A tryptophan on a β-strand is the most distinctive feature of this binding site: a broad aromatic surface, with a glycine and a serine close by in the sequence and a helix carrying a glutamate and a second tryptophan also within the binder's reach. The target is the HicB-like antitoxin domain of a bacterial toxin-antitoxin system, in which the antitoxin holds its partner toxin in check. The binder is a nanobody, numbered here sequentially along its chain. All structures and binding effects below come from computation, and only experiments could confirm them.

Target sequence: MELKVIVKRGESGYYVARIPALKGCWSQGRTAQEAVDNIREAAALWLEVEQEKRSRQVGGKSEVFEVQI

Starting nanobody sequence: QVQLQESGGGLVQAGGSLRLSCAGSGRTDGIILVAWFRQAPGKEREFVSSINWLIGHTVYRDSVKGRFTIARDNAANAVYLQMNSLKPEDTAVYYCAALDTVEERDYWGQGTQVTVSS

Computed backbone of the complex, before any changes:
């Protein structure tokens, strides 16, 4: 599965990357490629944080399963 | 609508440490990326480190990895840059910057001077 990354050149020559589908998933780098590489790490962490938050909201009548994508 | 204030700069001997602080005020709830940049006289401003406020992801310039640590403090609404093992080449004005993801606008502080003597 591929996610779209939007990259913008910011002030002082650095680049900012974001994944629109993952709200708040932003990172940056000195080059566009570095920003894309760094956002891959940010996306993994974003998903980990979001899953943990949502899992804590599951009621006691629900079951949680894991699936590999 | 976001105001950033840096503090903690000063004069320190090589090998020493300083802790910079970036305190935010105003409408900060749309801020996700906070970064430190630095600019030495006669040089271009360069990226030092960033943190994603929401998820804690950090990025460091290679030359400061292992020496500098960026962290956030939600209670103080602030970001810190702990600078250890300082070198004369770290001498610069350090700027805090925040990206406002709502309006895609950058906010910058006025800078704090860091001078590392040999």
């Amino acid at each position: 599965m591929e996610l779209k990354v939007i990259v913008k050149r910011g002030e002082s020559g650095y680049y900012v990357a974001r994944i629109p589908a993952l709200k708040g998933c932003w990172s940056q780098g000195r080059t566009a490629q570095e920003a894309v590489d760094n956002i891959r790490e940010a996306a993994a962490l974003w998903l980990e944080v979001e899953q943990e938050k949502r899992s804590r909201q599951v009621g006691g009548k629900s079951e949680v399963f894991e699936v590999q994508i | 609508q976001v105001q950033l204030q840096e503090s903690g700069g000063g004069l320190v001997q090589a090998g020493g440490s300083l802790r910079l602080s970036c305190a935010g005020s105003g409408r900060t709830d749309g801020i996700i990326l906070v970064a430190w940049f630095r600019q030495a006289p006669g040089k271009e401003r360069e990226f030092v480190s960033s943190i994603n406020w929401l998820i804690g992801h950090t990025v460091y310039r290679d030359s400061v990895k292992g020496r500098f640590t960026i962290a956030r403090d939600n209670a103080a609404n602030a970001v810190y840059l702990q600078m250890n093992s300082l070198k004369p080449e770290d001498t610069a004005v350090y700027y805090c910057a925040a990206l406002d993801t709502v309006e895609e606008r950058d906010y910058w502080g006025q800078g704090t001077q860091v001078t590392v003597s040999s």

The strand tryptophan is the target's W26. In the starting model, the nanobody's I32 and L33 (CDR1) and T101 (CDR3) all pack against it, while the side chain of N52 (CDR2) hydrogen-bonds to the target's backbone at G24 and W26. Further along CDR2, I55 and H57 reach the helix that carries N38, E41, A42 and W46. Each variant below changes two binder residues and is compared with the running best.

What happens if L33E in CDR1 is combined with T101L in CDR3?

Prediction: the modelled interface deteriorates sharply, and the running best stays the starting design. L33 packs on the target's W26 and S27, and T101 also touches W26. The variant has no reliably placed complex, so its new contacts can't be read. One plausible reason is that glutamate puts a negative charge where a greasy side chain had met an aromatic ring.

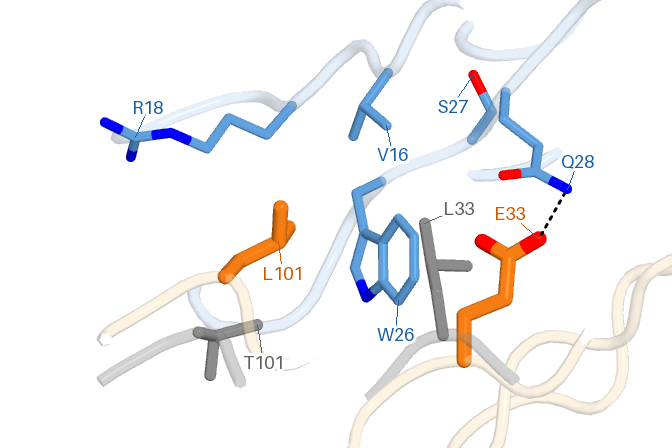
L33E and T101L near target residues V16, R18, W26, S27 and Q28, with the old side chains in gray, the new ones in orange and the target in blue. The close-ups each come from a single predicted structure, whose polar contacts are dashed; a bond that most other predictions lack is treated as absent in the text.

Would an aromatic residue do better at the same CDR1 position, with L33F joined by I55V in CDR2?

Prediction: this pair is computed to be unfavorable, though less severely than the previous one. It is not carried forward. L33 covers W26 and S27, while I55 packs on the helix residues A42 and W46. Again the model doesn't settle on a dependable pose. Phenylalanine is bulkier than leucine and valine is smaller than isoleucine, so a poorer fit at either site is possible.

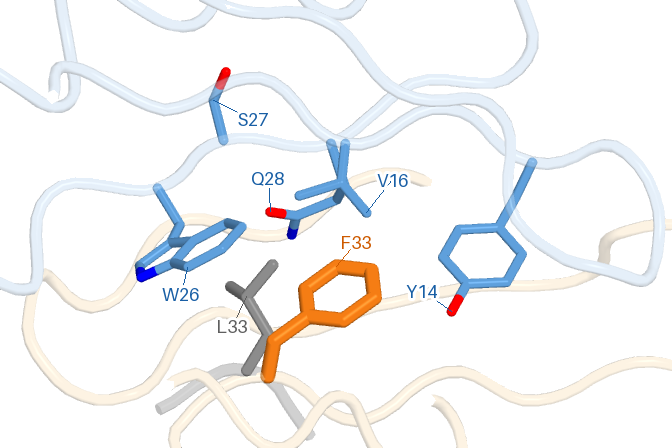
L33F beside target residues Y14, V16, W26, S27 and Q28.

What do two small CDR3 changes do, T101A and D106N?

Prediction: the modelled interface improves, and both mutations enter the running best. The shorter A101 still packs on W26. D106 had sat near the target's E11, negative beside negative; N106 is neutral, and its backbone now hydrogen-bonds to E11. Relief of that repulsion is a likely contributor, although the two mutations were not separated. L54 in CDR2 also gains contact with G24.

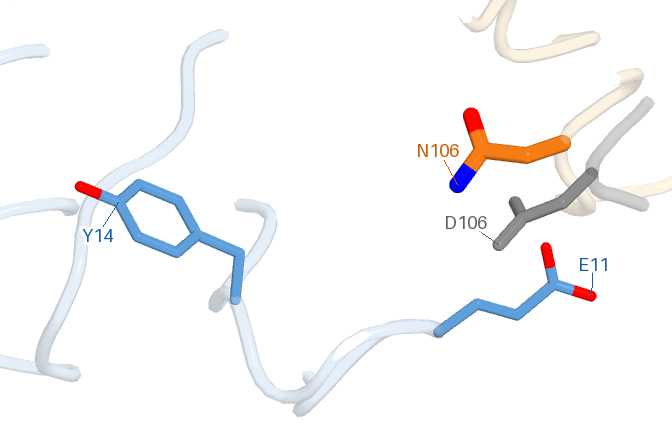
D106N facing target residues E11 and Y14.

Can acidic residues help elsewhere, with A35D at the end of CDR1 and L54E in CDR2?

Prediction: the combination is computed to be favorable, so D35 and E54 join the running best. A35 had only grazed the target's Q28, whereas D35 hydrogen-bonds to it. L54 had packed on G24; E54 makes only light contact with K23 and G24. F47 and S50 lose their packing on Q28, so the gain isn't free. The new polar partner for Q28 may help, as may a negative charge near the positive K23.

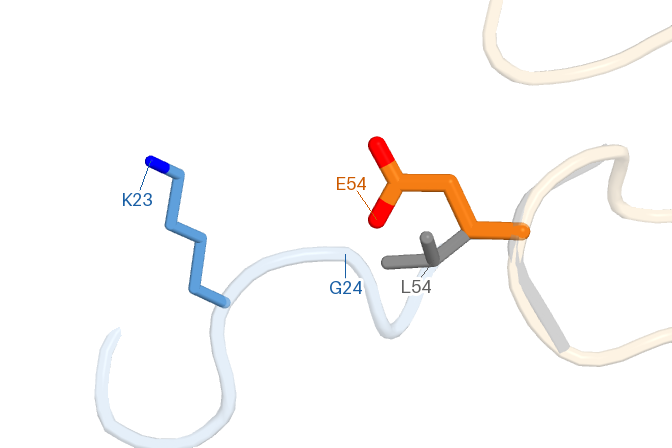
L54E near target residues K23 and G24.

Does shortening the new acid while enlarging a neighbor in the same loop work, as in E54D plus V59Y?

Prediction: the modelled interface deteriorates sharply, and both changes are dropped. E54 had been only a light neighbor of K23 and G24, while V59 packs on the helix residue N38. The variant's binding pose is too uncertain to interpret. Tyrosine is much larger than valine, so crowding at position 59 is a reasonable suspicion, not a demonstrated cause.

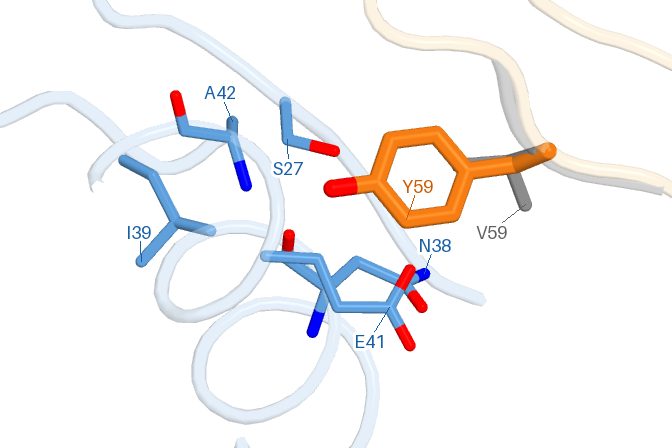
V59Y, laid onto the earlier design's pose, near target residues S27, N38, I39, E41 and A42.

What if CDR3 gets bulkier at both of its altered positions, with A101V and N106Y?

Prediction: this is computed to be strongly unfavorable, and the running best is unchanged. V101 keeps W26 and adds G24, but Y106 gives up the backbone hydrogen bond to E11 for slight contact with Y14 and V16. Meanwhile, I32 loses G24 and L99 loses V16. The added bulk may have displaced these neighbors, though the pair can't say which mutation is responsible.

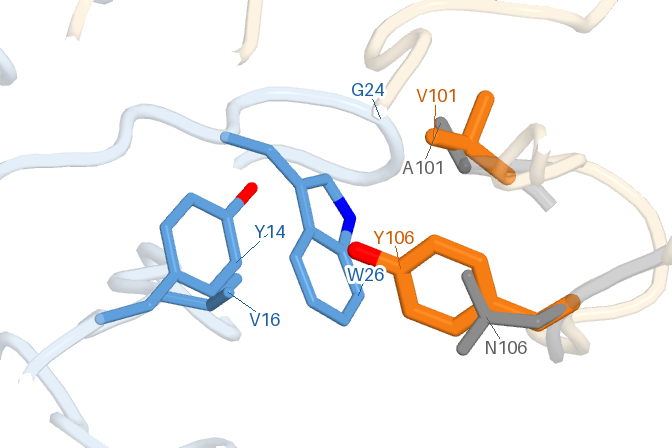
A101V and N106Y near target residues Y14, V16, G24 and W26, with the old binder laid onto the new pose.

Could a longer, positively charged side chain serve at CDR3 position 106, with I55L and N106R together?

Prediction: the modelled interface again deteriorates sharply, so I55 and N106 remain. L55 keeps A42 and W46 and adds L45. R106 exchanges the backbone hydrogen bond to E11 for a hydrogen bond to Y14, and S50 regains Q28. On paper that looks like a fair trade; the contacts don't explain so large a loss.

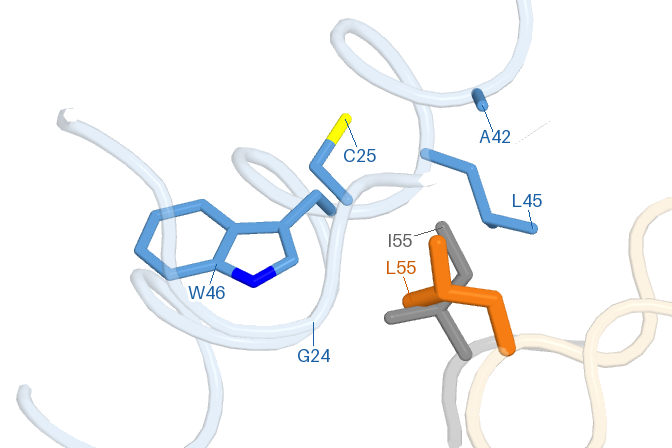
I55L near target residues G24, C25, A42, L45 and W46.

How much does the exact shape of CDR1 matter, if L33I is paired with D35Y?

Prediction: the pair is computed to be neutral, about level with the running best, which is kept. I33 covers the same W26, S27 and Q28 surface as L33. Y35 replaces the aspartate's hydrogen bond to Q28 with packing on that residue, and F47 and S50 touch Q28 once more. Leucine and isoleucine are similar in size and greasiness, which fits the small effect.

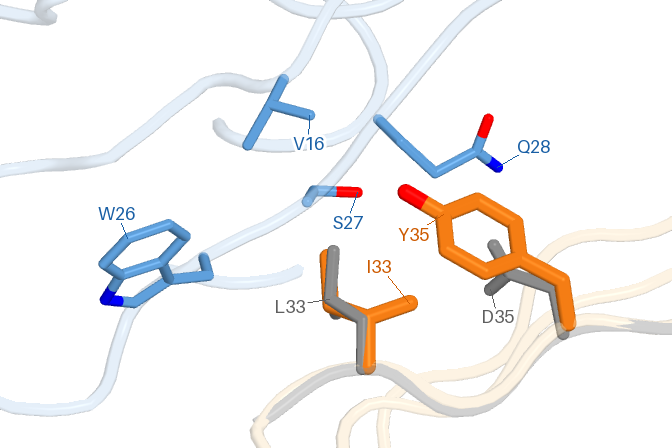
L33I and D35Y near target residues V16, W26, S27 and Q28.

What does charge do at I32 and H57, tested as I32D in CDR1 with H57R in CDR2?

Prediction: the modelled interface deteriorates sharply, and neither mutation is kept. I32 packs on G24 and W26; H57 packs on N38, E41 and A42 and hydrogen-bonds to E41. No trustworthy arrangement emerges for the variant. Swapping a greasy residue for a charged one beside W26 is a probable cost, while arginine's opposite charge to E41 evidently does not rescue the pair.

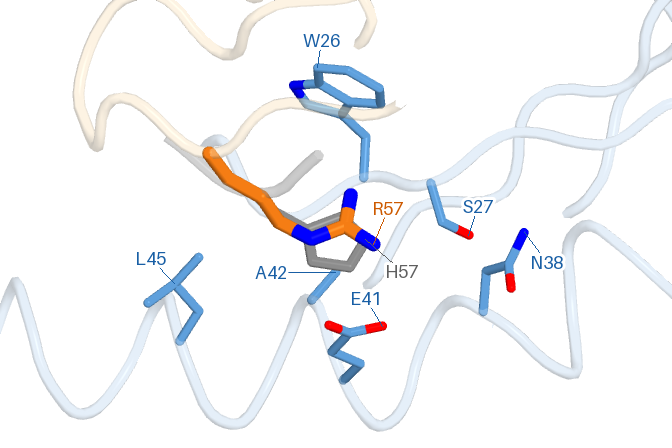
H57R near target residues W26, S27, N38, E41, A42 and L45.

Can CDR2 do without its asparagine, if N52M is made alongside L33I?

Prediction: this variant is computed to be strongly unfavorable, leaving the running best as it was. The N52 side chain hydrogen-bonds to the target's backbone at G24 and W26, and the model of the variant offers no secure placement. L33I was neutral beside D35Y, so suspicion falls on N52M: methionine's greasy side chain is a poor substitute for asparagine's polar one.

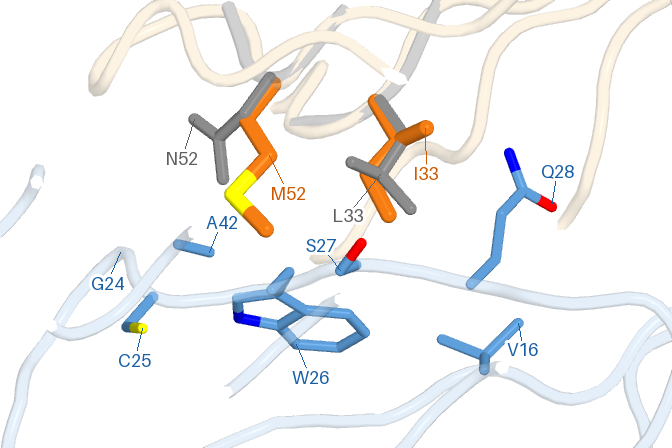
L33I and N52M, laid onto the earlier design's pose, near target residues V16, G24, C25, W26, S27, Q28 and A42.

Does a larger greasy residue suit CDR1 position 32, with I32F joined by G56R in CDR2?

Prediction: the modelled interface deteriorates, plainly but not drastically, and I32 and G56 stay. F32 still packs on G24 and W26. G56 had only skimmed L45, and R56 finds no lasting partner on the target. S50 gains Q28 and H57 gains L45, so the listed contacts do not account for the decline.

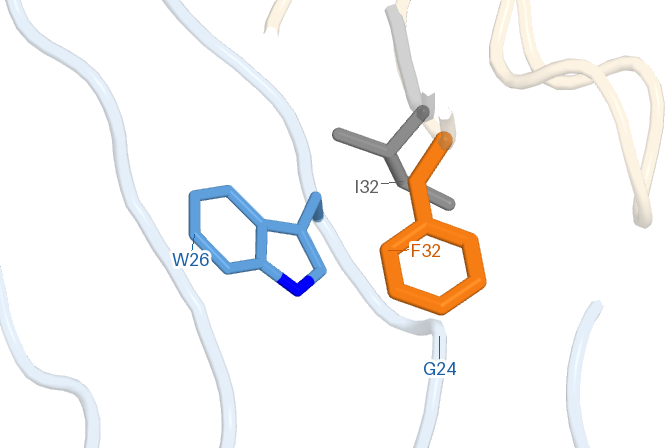
I32F against target residues G24 and W26.

What happens when two polar side chains are removed, D35A in CDR1 and H57F in CDR2?

Prediction: the result is computed to be strongly unfavorable, and both polar residues are retained. D35 hydrogen-bonds to Q28 and H57 to E41, with H57 also packing on N38, E41 and A42. The altered complex can't be placed with confidence. Neither alanine nor phenylalanine can form a side-chain hydrogen bond, so the loss of both polar links is a sensible inference.

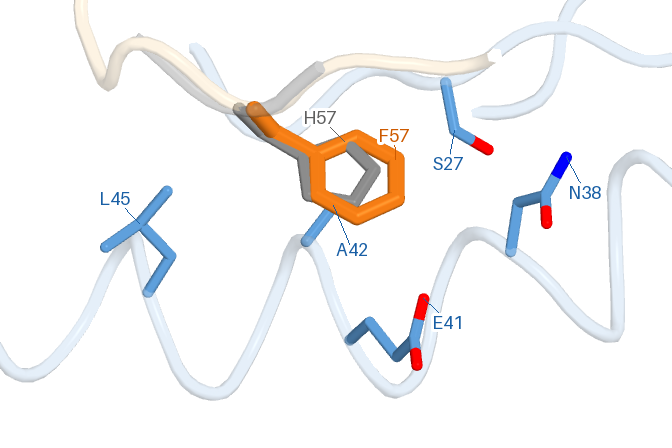
H57F near target residues S27, N38, E41, A42 and L45.

Is there room for modest growth, with V59L in CDR2 and A101K in CDR3?

Prediction: the modelled interface improves, and L59 and K101 become part of the running best. V59 had packed on N38; L59 touches both N38 and Q28. K101 maintains the packing on W26 that A101 had, while H57 gives up N38. Leucine's extra reach may explain part of the gain, but the lysine's share is unknown.

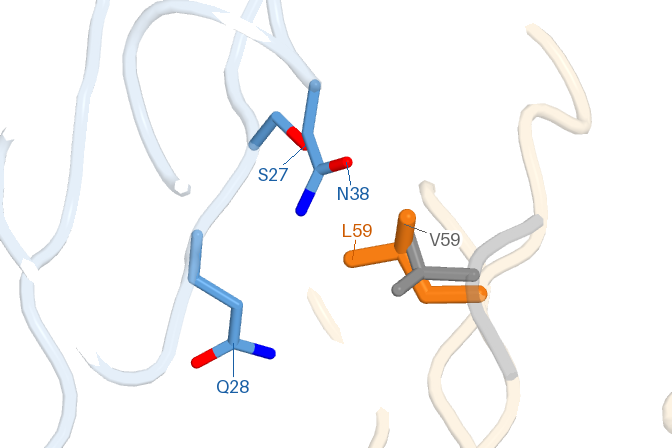
V59L near target residues S27, Q28 and N38.

Does a tyrosine at CDR3 position 106 fare differently against this new background, with K101V and N106Y?

Prediction: the modelled interface deteriorates sharply, so K101 and N106 stay. Yet V101 still packs on W26, and Y106 keeps the backbone hydrogen bond to E11 while adding packing on S12 and a hydrogen bond to Q28. F37 gains Y14, and only I32's contact with G24 disappears. More contacts do not mean a better prediction here, and the contact picture offers no clear reason.

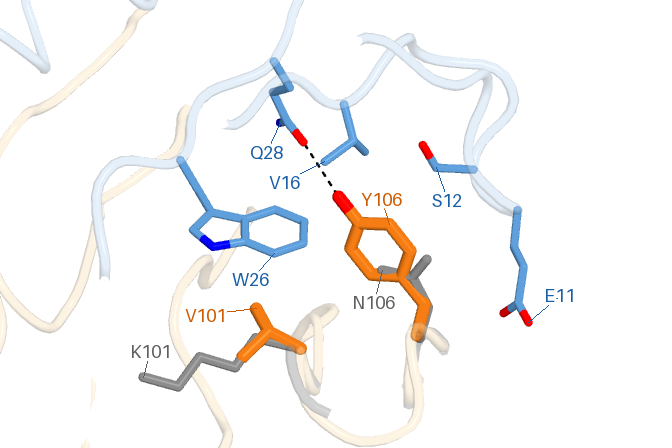
K101V and N106Y near target residues E11, S12, V16, W26 and Q28.

Could proline stand in for the CDR2 asparagine, in N52P with R105Q in CDR3?

Prediction: the pair is computed to be strongly unfavorable, and the running best holds. N52 supplies the side-chain hydrogen bond to the backbone of G24 and W26, while R105 lies at the edge of contact with E11. The variant lacks a pose firm enough to read. Proline's side chain can't make that hydrogen bond, a likely part of the loss.

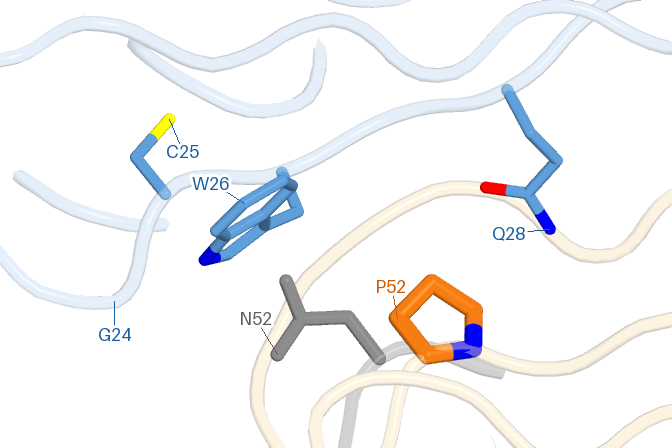
N52P near target residues G24, C25, W26 and Q28.

What if CDR1 turns more polar at position 33 and keeps its acid in a longer form, with L33N and D35E?

Prediction: the modelled interface deteriorates sharply, and L33 and D35 are kept. L33 packs on W26, S27 and Q28, and D35 hydrogen-bonds to Q28. The model gives no dependable view of what replaces them. Asparagine is a poorer match than leucine for a greasy contact with tryptophan, but the longer acid could also contribute.

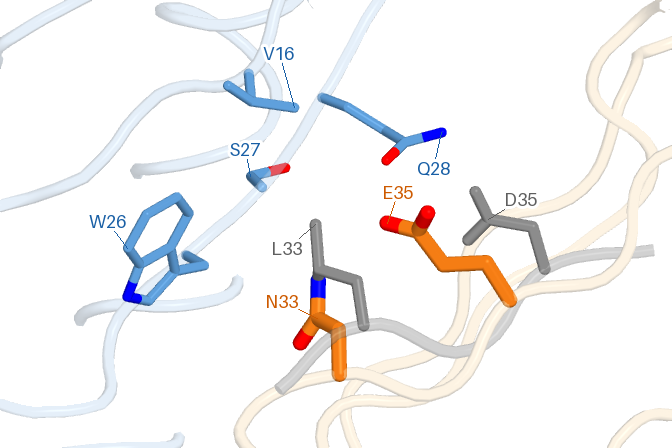
L33N and D35E near target residues V16, W26, S27 and Q28.

The overall best design therefore carries A35D, L54E, V59L, T101K and D106N relative to the start. It is predicted to be far better than the starting design, with moderate confidence in its modelled interface.

Final nanobody sequence: QVQLQESGGGLVQAGGSLRLSCAGSGRTDGIILVDWFRQAPGKEREFVSSINWEIGHTLYRDSVKGRFTIARDNAANAVYLQMNSLKPEDTAVYYCAALDKVEERNYWGQGTQVTVSS

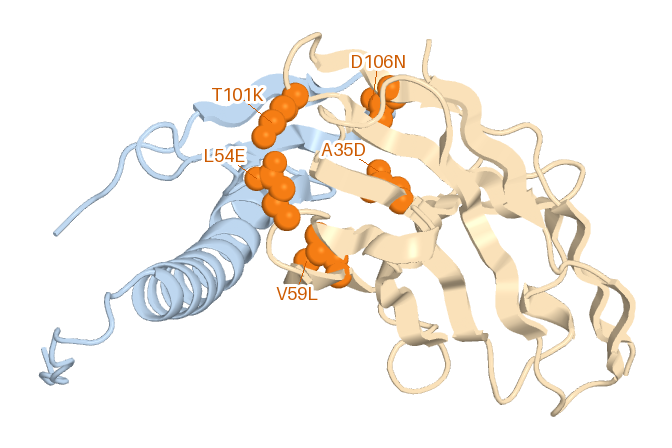
The whole final complex, with the target in pale blue, the binder in pale orange and the side chains that differ from the start as orange spheres.

What does this target want from a binder? The predictions favor a greasy CDR1 surface over W26. Leucine at 33 is the safe choice, isoleucine looks tolerable, and the variants with glutamate, asparagine or phenylalanine there all lose ground. Isoleucine at 32 is also worth keeping, since the pairs with aspartate or phenylalanine do worse.

Polar side chains matter at particular points. N52 reaches the target's backbone at G24 and W26, and both variants replacing it fare far worse. H57 meets E41, and neither arginine nor phenylalanine succeeds there in the pairs tried. At 35, aspartate serves Q28 well, and tyrosine may be an alternative.

At 59, leucine appears in an improved pair and tyrosine in a poor one, which hints at a limit on size. Position 101 accepts alanine or lysine against W26; valine appears only in losing pairs, always with Y106. At 106, neutral asparagine near E11 is favored over aspartate, tyrosine or arginine, though every comparison there includes a second mutation. The final model also shows E104 in a salt bridge with the target's K8, a contact worth preserving. Above all, the predictions advise against placing acids over W26, removing N52, or judging a variant by its number of contacts alone.